Biochemist: The target is bacterial 3-dehydroquinate dehydratase, with this sequence: MVIKERMVKMKKVMLLHGVNHNMFGKRDPKQYGTITLDEINQGVDTLAKELGIEVTNFQTNSEREFVDKIHEAYFEGYDGLMLNAGAWTHYSYGMADALAILEVPVIELHMSNVHAREEFRHHSVISPLATGIIVGLGSQVYTLGLQAFANIFEQQGK

The starting minibinder is: MEYKGGDVYVYIFESKKRPGKRFIIIQATPKKPELPPDVKNPDDVEIYKGPLTPELLKKATKN

Predicted structure:
Amino acid sequence: MVIKERMVKMKKVMLLHGVNHNMFGKRDPKQYGTITLDEINQGVDTLAKELGIEVTNFQTNSEREFVDKIHEAYFEGYDGLMLNAGAWTHYSYGMADALAILEVPVIELHMSNVHAREEFRHHSVISPLATGIIVGLGSQVYTLGLQAFANIFEQQGK
Amino acid sequence: MEYKGGDVYVYIFESKKRPGKRFIIIQATPKKPELPPDVKNPDDVEIYKGPLTPELLKKATKN
Repeated sequence: MVIKERMVKMKKVMLLHGVNHNMFGKRDPKQYGTITLDEINQGVDTLAKELGIEVTNFQTNSEREFVDKIHEAYFEGYDGLMLNAGAWTHYSYGMADALAILEVPVIELHMSNVHAREEFRHHSVISPLATGIIVGLGSQVYTLGLQAFANIFEQQGK
Repeated sequence: MEYKGGDVYVYIFESKKRPGKRFIIIQATPKKPELPPDVKNPDDVEIYKGPLTPELLKKATKN
């Protein structure tokens, strides 16, 4: 007698951190606070366990690696992607084109209020591809983004 | 600087390219954000103002 195990597929969300985000905690505290990237990721992981969502996070200072991760979200069947691309948000059409391939929800995140900063930060080439944007709420943008996915997924399962 | 509390502003727009989908901005400032070109009707916007609560987030993510 052969018994097959059933696998219950959890929803999977990719969290991408862009250029210079490995330096959180050493950047301007008025813009970014004193939280580190590890602390951000740990807070998201804790909430992910509570919500029953699998989160994979990745930070890179390489535009190529960032694009490759967006493609991974497509090929590996991720259910959502949230990103803070840093400065790439304002000019990387390659990333925008990569995100346009995805058919799952995309949430754009900014810890600082980019609309209160330099003029070039007011425009996002990412935002047309995003389901939503969370801005200027400090490190809470990351956990709010994950909660937003949980709400979206709950509506899908109806 | 970490978000220290206070009101948030939620702007909800209908998407032009994805019928039935909503485009959502949540921010700490009352300054109206630059709208992406995918917004169907920029004059037909839902705006919510209030403390950041689970109830407000549910309004923002409702489809």

Structural biologist: All structures here are computed rather than measured, as is every verdict on whether a change strengthens, weakens or maintains binding.

Biochemist: What does p.Arg22Gln do in the binder's second strand?

Structural biologist: It ranks lower. Arg22 only grazes the target's Thr131, and the glutamine variant cannot be placed reliably. Such a faint contact does little to explain the drop.

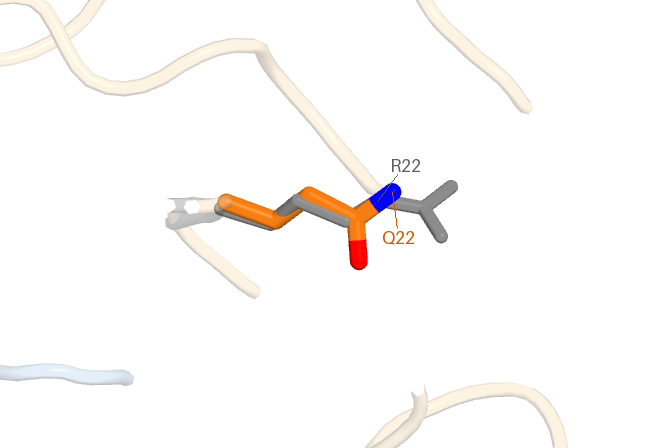
Binder substitution p.Arg22Gln, with no target residue near enough to draw; close-ups show old side chains in gray, new ones in orange and target residues in blue. In every panel, a dashed line is a polar contact in that particular model; the discussion ignores those that don't recur across predictions.

Biochemist: And next door, p.Lys21Arg?

Structural biologist: That ranks lower too. Lys21 has no lasting target contact, and arginine keeps the positive charge, yet the binder's position becomes uncertain. The contacts offer no explanation.

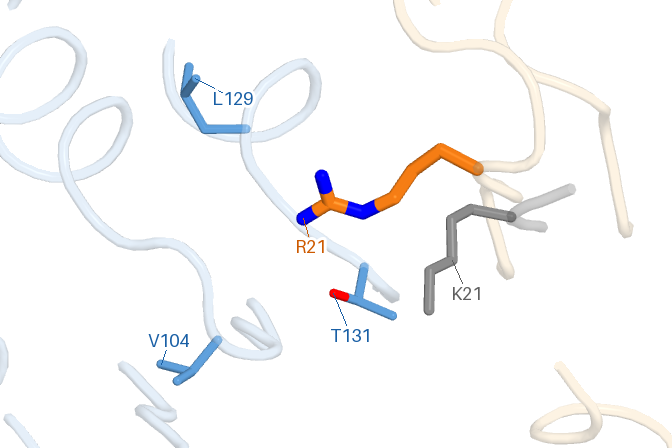
Binder substitution p.Lys21Arg near target residues Val104, Leu129 and Thr131.

Biochemist: How does p.Pro37Ala fare with p.Leu57Tyr?

Structural biologist: The pair ranks lower. In the parent sequence, loop residue Pro37 rests against the target's Pro128, and helix residue Leu57 against its Gln147. No dependable arrangement emerges for the variant. Removing the proline ring or adding a bulky aromatic could each disturb the fit.

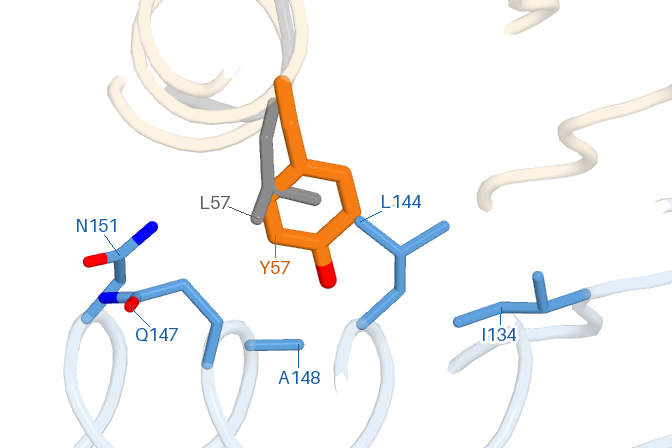
Binder substitution p.Leu57Tyr with target residues Leu144, Gln147, Ala148 and Asn151.

Biochemist: What about two loop substitutions, p.Glu34Met and p.Pro36Leu?

Structural biologist: They rank lower, with no trustworthy placement. Glu34 brushes the target's His115, His122 and His123, while Pro36 skims its Ser127 and Pro128. Those contacts are light, so a change in loop shape might matter more, since proline restrains the backbone.

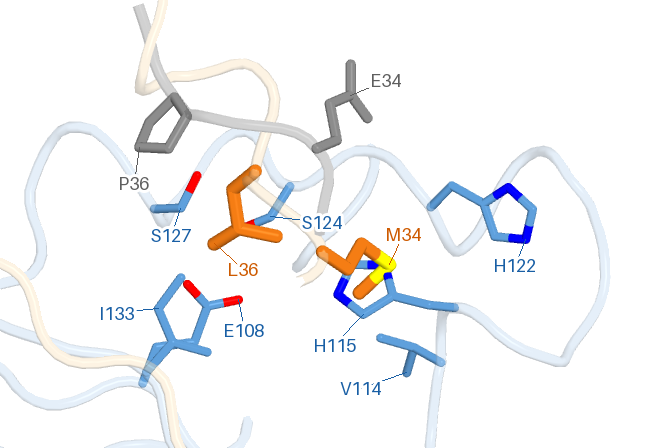
Binder substitutions p.Glu34Met and p.Pro36Leu, overlaid on the parent's pose, near target residues His115, His122 and Ser127.

Biochemist: The next round combines p.Glu2Lys and p.Leu52Val.

Structural biologist: This variant ranks lower, and its docking is unresolved. Both sites are in loops: Glu2 has no persistent partner, whereas Leu52 leans on the target's Leu144. Shorter valine may not reach that far, but the charge reversal could also contribute.

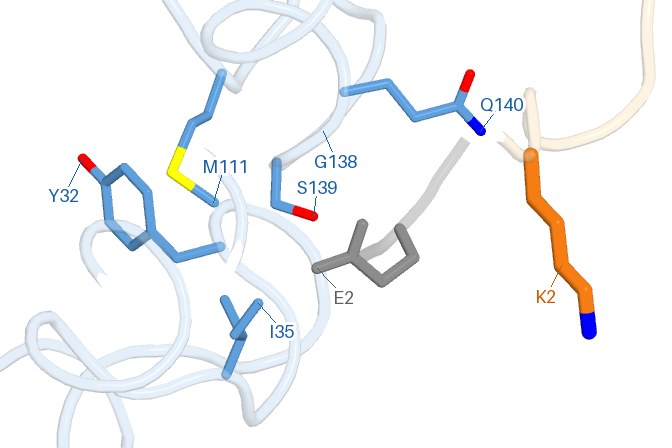
Binder substitution p.Glu2Lys, overlaid on the parent's pose, near target residues Gly138, Ser139 and Gln140.

Biochemist: And p.Phe23Met with p.Leu52Ala?

Structural biologist: Again the ranking is lower. Phe23, in the second strand, lies against the target's Ser127, Ala130 and Ile133, and Leu52 meets its Leu144. The variant has no clear placement. Flexible methionine and tiny alanine plausibly cover those surfaces less well.

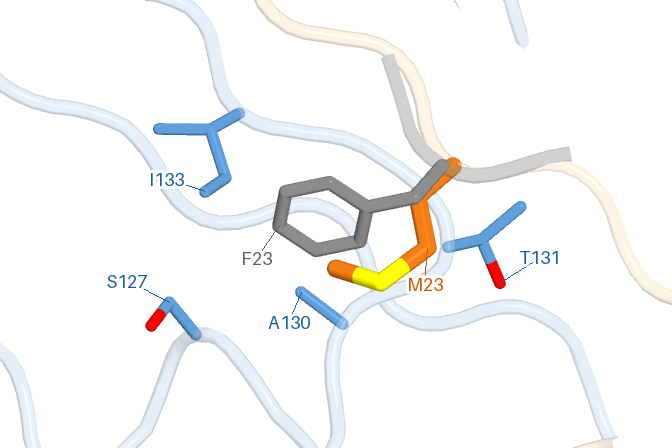
Binder substitution p.Phe23Met with target residues Ser127, Ala130, Thr131 and Ile133.

Biochemist: Suppose p.Phe23Val is paired with p.Leu57Ser.

Structural biologist: The design ranks lower and cannot be positioned with confidence. Valine removes the ring that meets the target's Ser127, Ala130 and Ile133, while serine puts a small polar group where leucine meets its Gln147. Lost hydrophobic bulk at either site may be responsible.

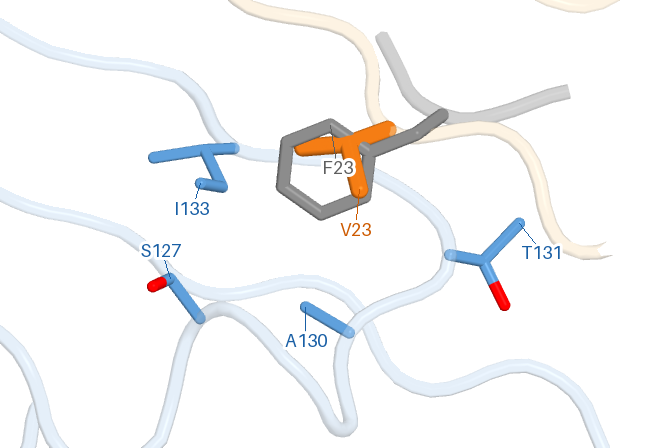
Binder substitution p.Phe23Val with target residues Ser127, Ala130, Thr131 and Ile133.

Biochemist: What happens with p.Ile25Val and p.Pro36Val?

Structural biologist: They rank lower, leaving the complex ill defined. Strand residue Ile25 sits against the target's Ile133, and Pro36 just reaches its Ser127 and Pro128. Trimming a methyl group could loosen the first contact, and losing proline could relax the loop. The parent sequence remains the starting design.

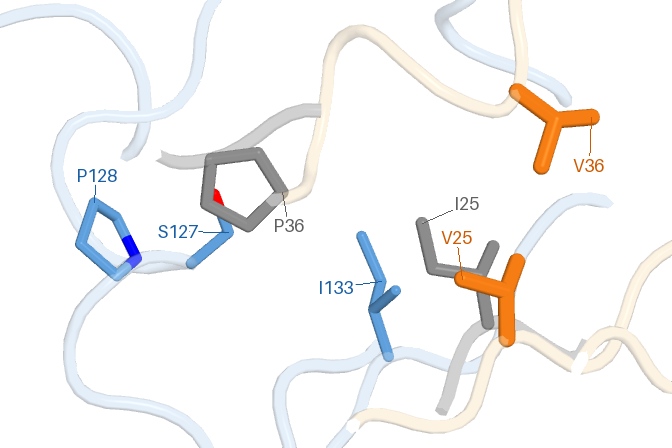
Binder substitutions p.Ile25Val and p.Pro36Val with target residues Ser127, Pro128 and Ile133.

Biochemist: How about p.Lys21Arg together with p.Ile24Tyr?

Structural biologist: This combination ranks higher and becomes the parent sequence. Ile24 forms backbone hydrogen bonds with the target's Thr131 and Ile133, pairing strand to strand. Tyr24 keeps them and adds packing against Thr131 and Gly132, while Arg21 only grazes the target's Glu103.

Elsewhere, the binder's Ala28 gains a backbone bond to target Val135, Phe23 reaches target Thr131, and Leu57 reaches target Ala148. The binder's Arg18 and Lys31 lose hydrogen bonds. Since p.Lys21Arg alone ranks lower, tyrosine is the likely source of the gain, perhaps because its ring covers the surface that glycine leaves open.

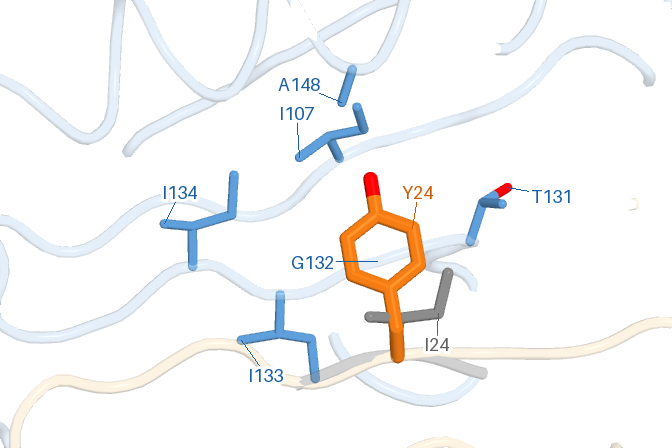
Binder substitutions include p.Ile24Tyr, shown with target residues Ile107, Thr131, Gly132 and Ile133.

Biochemist: From that parent sequence, what do p.Gln27Leu and p.Leu52Arg do?

Structural biologist: They rank far lower, with no reliable model of the complex. Strand residue Gln27 has only glancing contact with the target's His115 and Val135, while Leu52 meets its Leu144. A charge beside that leucine seems a poor match, though the two effects cannot be separated.

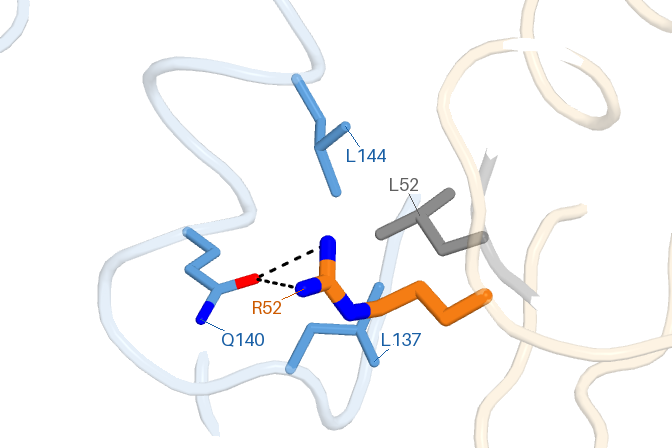
Binder substitution p.Leu52Arg with target residues Leu137, Gln140 and Leu144.

Biochemist: And p.Ala28Leu with p.Lys58Gln?

Structural biologist: The result ranks lower. Ala28, just past the strand, has a backbone bond to the target's Val135 and touches its Leu137. Leu28 meets Gly136 and Leu137 but lacks that bond, and the binder's Thr29 loses target Asn113. In the helix, Lys58 brushes the target's Asn151 and Glu154, whereas Gln58 settles against Asn151. The extra packing may not compensate for shortened strand pairing.

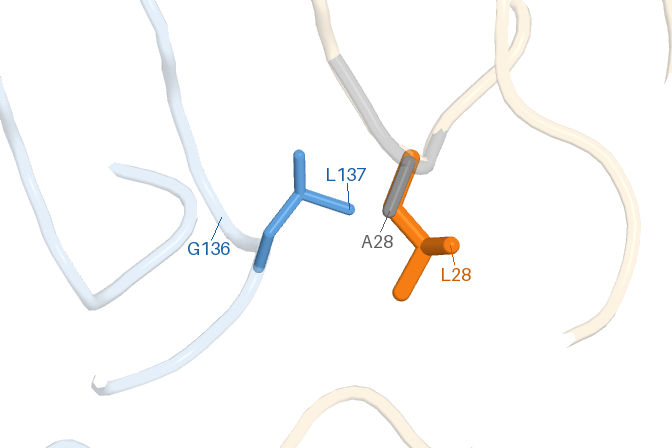
Binder substitution p.Ala28Leu with target residues Gly136 and Leu137.

Biochemist: Where does p.Arg18Phe plus p.Thr61Ala stand?

Structural biologist: It ranks far lower, and its placement is uncertain. Loop residue Arg18 has no regular partner in this parent sequence. Helix residue Thr61 contacts the target's Ala148, hydrogen-bonds to its Asn151 and bonds through the backbone to its Gln155. Losing threonine's hydroxyl is a plausible cost, though phenylalanine may share the blame.

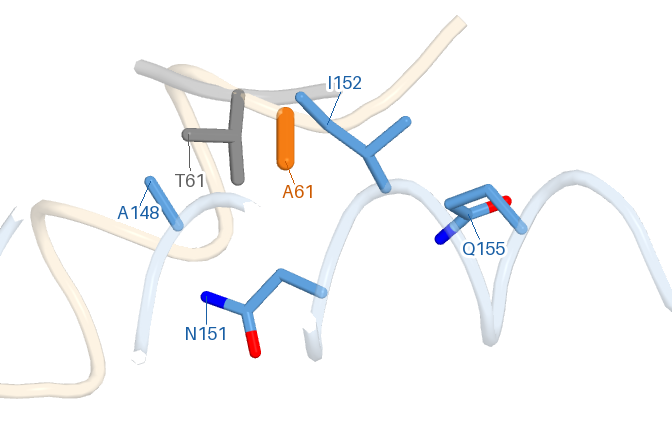
Binder substitution p.Thr61Ala with target residues Ala148, Asn151, Ile152 and Gln155.

Biochemist: What about p.Tyr24Val alone?

Structural biologist: That ranks far lower, with no credible docking. Valine could in principle keep the backbone bonds to the target's Thr131 and Ile133, but it lacks the ring covering Thr131 and Gly132. This arrangement appears to depend on that coverage.

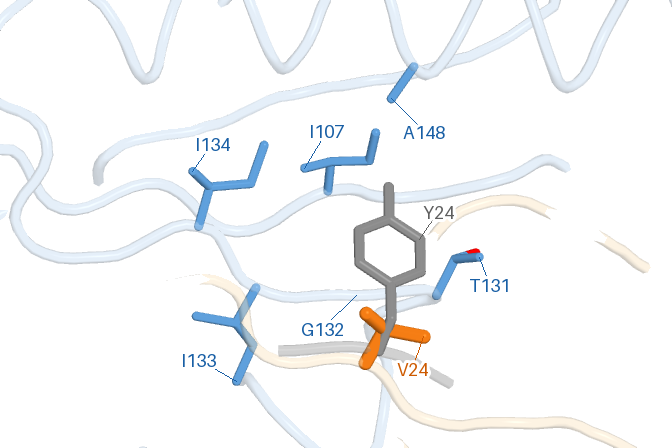
Binder substitution p.Tyr24Val with target residues Ile107, Thr131, Gly132 and Ile133.

Biochemist: This round has two helix substitutions, p.Leu57Ile and p.Thr61Leu.

Structural biologist: Together they rank far lower, and the binder has no settled position. Leu57 fits against the target's Gln147 and Ala148, and Thr61 bonds to its Asn151. Isoleucine branches closer to the backbone, which suits helices less well, and leucine has no hydroxyl. Either could hurt.

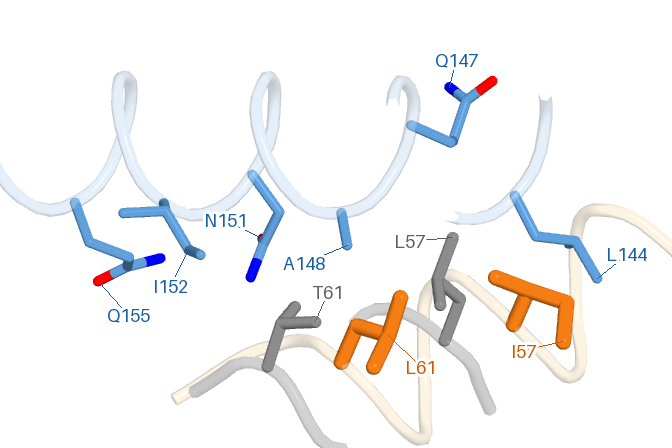
Binder substitutions p.Leu57Ile and p.Thr61Leu with target residues Gln147, Ala148, Asn151 and Gln155.

Biochemist: And p.Tyr3Lys with p.Leu57Tyr?

Structural biologist: The ranking is far lower, again without a dependable complex. Tyr3, in the N-terminal loop, lies against the target's Leu137 and Gln140, and Leu57 against its Gln147 and Ala148. Lysine may suit the first patch poorly, or tyrosine may crowd the second.

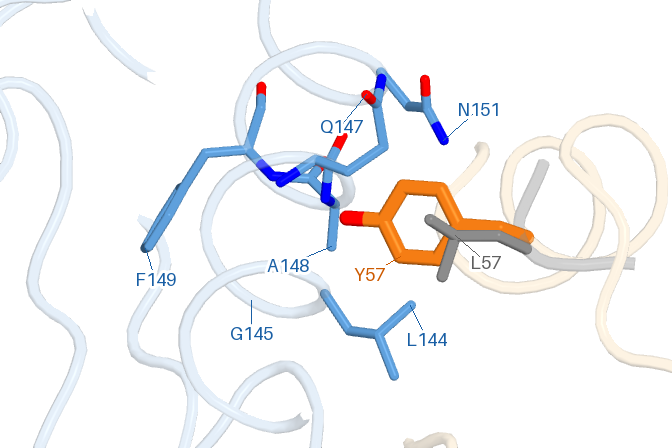
Binder substitution p.Leu57Tyr, overlaid on the parent's pose, with target residues Leu144, Gln147 and Ala148.

Biochemist: What comes of p.Arg22Gln with p.Tyr24Glu?

Structural biologist: It ranks far higher and is the new parent sequence. Where Arg22 merely grazes the target's Thr131, Gln22 hydrogen-bonds to the backbone of its Ser127 and Ala130. Glu24 gives up tyrosine's backbone bonds and packing around target Thr131 and rests against Ile133.

The binder also moves. Its Ile26 loses backbone bonds to target Ile133 and Val135, and Ile25 loses packing with Ile133. Meanwhile its Val8 gains target Leu137, Lys17 gains target Pro128, and Arg18 bonds to target Leu129's backbone. Position 24 now has different surroundings, which may be why tyrosine is dispensable. Since p.Arg22Gln alone ranks lower in the starting design, its value seems to depend on context, and neither substitution can take sole credit.

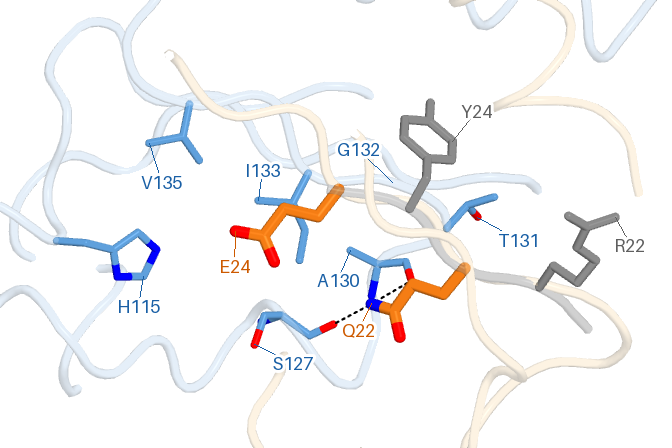
Binder substitutions p.Arg22Gln and p.Tyr24Glu with target residues Ser127, Ala130, Thr131 and Ile133.

Biochemist: How do p.Glu2Asn and p.Tyr3Gly compare with that parent sequence?

Structural biologist: They rank about level, and are not kept. Asn2 loses glutamate's hydrogen bonds to the target's Ser139. Gly3 gives up tyrosine's contact with target Leu137 and only skims Gln140. The binder's Met1 loses backbone bonds to target Pro29 and Lys30, while Ile25 gains target Ile134. These N-terminal contacts appear to contribute little, or their loss is offset.

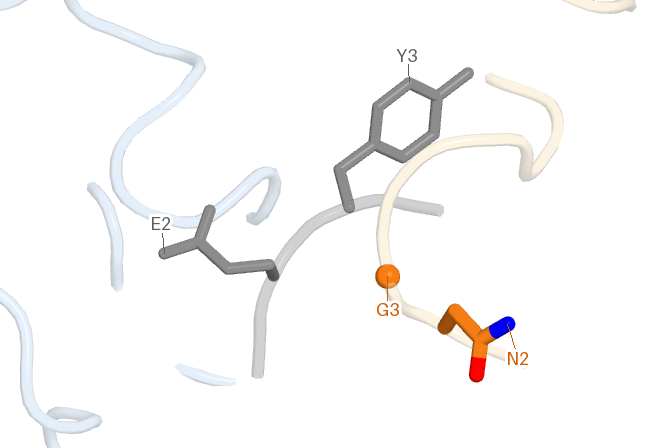
Binder substitutions p.Glu2Asn and p.Tyr3Gly, with the old binder overlaid on the new pose and no target residue near enough to draw.

Biochemist: And p.Gly5Ile, in the same loop?

Structural biologist: It ranks higher and is carried forward. Gly5 has no consistent contact, whereas Ile5 nestles against the target's Leu137, Gln140 and Leu144. The binder shifts again: Tyr3 reaches target Leu144, Lys4's backbone bonds to target Gln140, and Phe23 meets target Ile134, while Met1 and Glu2 lose backbone-directed bonds. Covering two target leucines with a hydrophobic side chain probably explains the improved prediction.

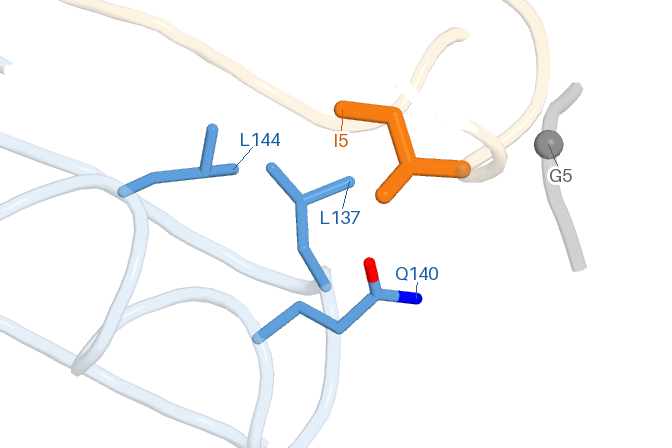
Binder substitution p.Gly5Ile with target residues Leu137, Gln140 and Leu144.

Biochemist: What does p.Glu34Asp do?

Structural biologist: The ranking is essentially unchanged, so Glu34 stays. This loop residue touches the target's Glu118, bringing like charges together, while the shorter Asp34 has no stable contact. Relieved repulsion and lost packing may cancel, or both may be minor.

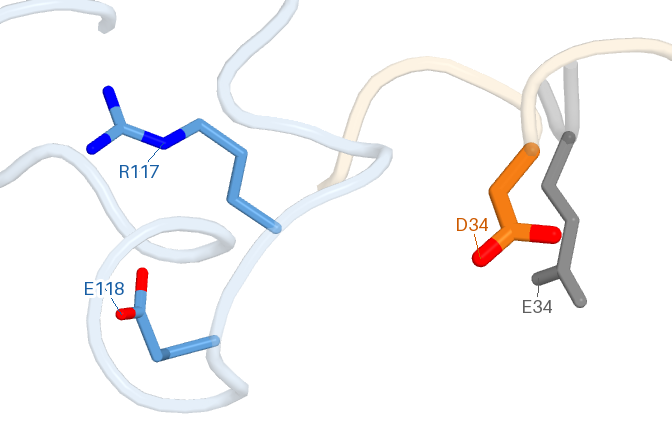
Binder substitution p.Glu34Asp with target residues Arg117 and Glu118.

Biochemist: Which design is best overall?

Structural biologist: The one carrying p.Gly5Ile, p.Lys21Arg, p.Arg22Gln and p.Tyr24Glu. It ranks far higher than the start, and its interface is predicted with confidence. Its sequence is: MEYKIGDVYVYIFESKKRPGRQFEIIQATPKKPELPPDVKNPDDVEIYKGPLTPELLKKATKN

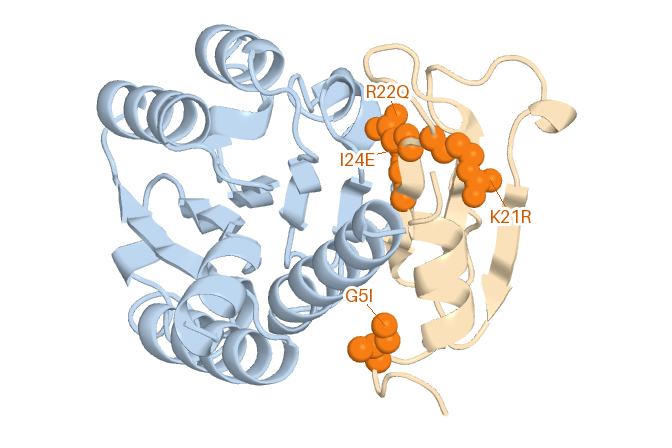
The final complex, with the target in pale blue, the binder in pale orange and side chains that differ from the start as orange spheres.

Biochemist: So what does this target want from a binder?

Structural biologist: The predictions favor a strand paired with the target's Thr131, Ile133 and Val135. The binder's Phe23, Ile25 and Gln27 supply those backbone bonds, a register shifted by one from the earlier pairing through positions 24, 26 and 28. Hydrophobic side chains suit 23 and 25, which both meet target Ile134, with Phe23 also covering Ile107 and Gly132.

Polar side chains secure the edges. The binder's Gln22 bonds to the backbone of target Ser127 and Ala130, Glu24 forms a salt bridge with target Arg121, and Gln27 bonds to target Asn113. Arg18 reaches the backbone of target Leu99, Leu102 and Leu129.

The target's Leu137 and Leu144 favor hydrophobic cover, provided by the binder's Tyr3, Ile5, Val8 and Leu52, with the clearest evidence for Ile5. Along the target's helix, the binder's Leu57 meets Gln147, and Thr61 meets Ala148 and Ile152.

The predictions discourage shrinking or charging Leu52, replacing Phe23, Leu57 or Thr61, and sacrificing strand pairing for extra bulk. Those warnings come from paired substitutions in earlier arrangements, so they are tentative, and position 24 shows how much the preferred side chain can change when the binder moves.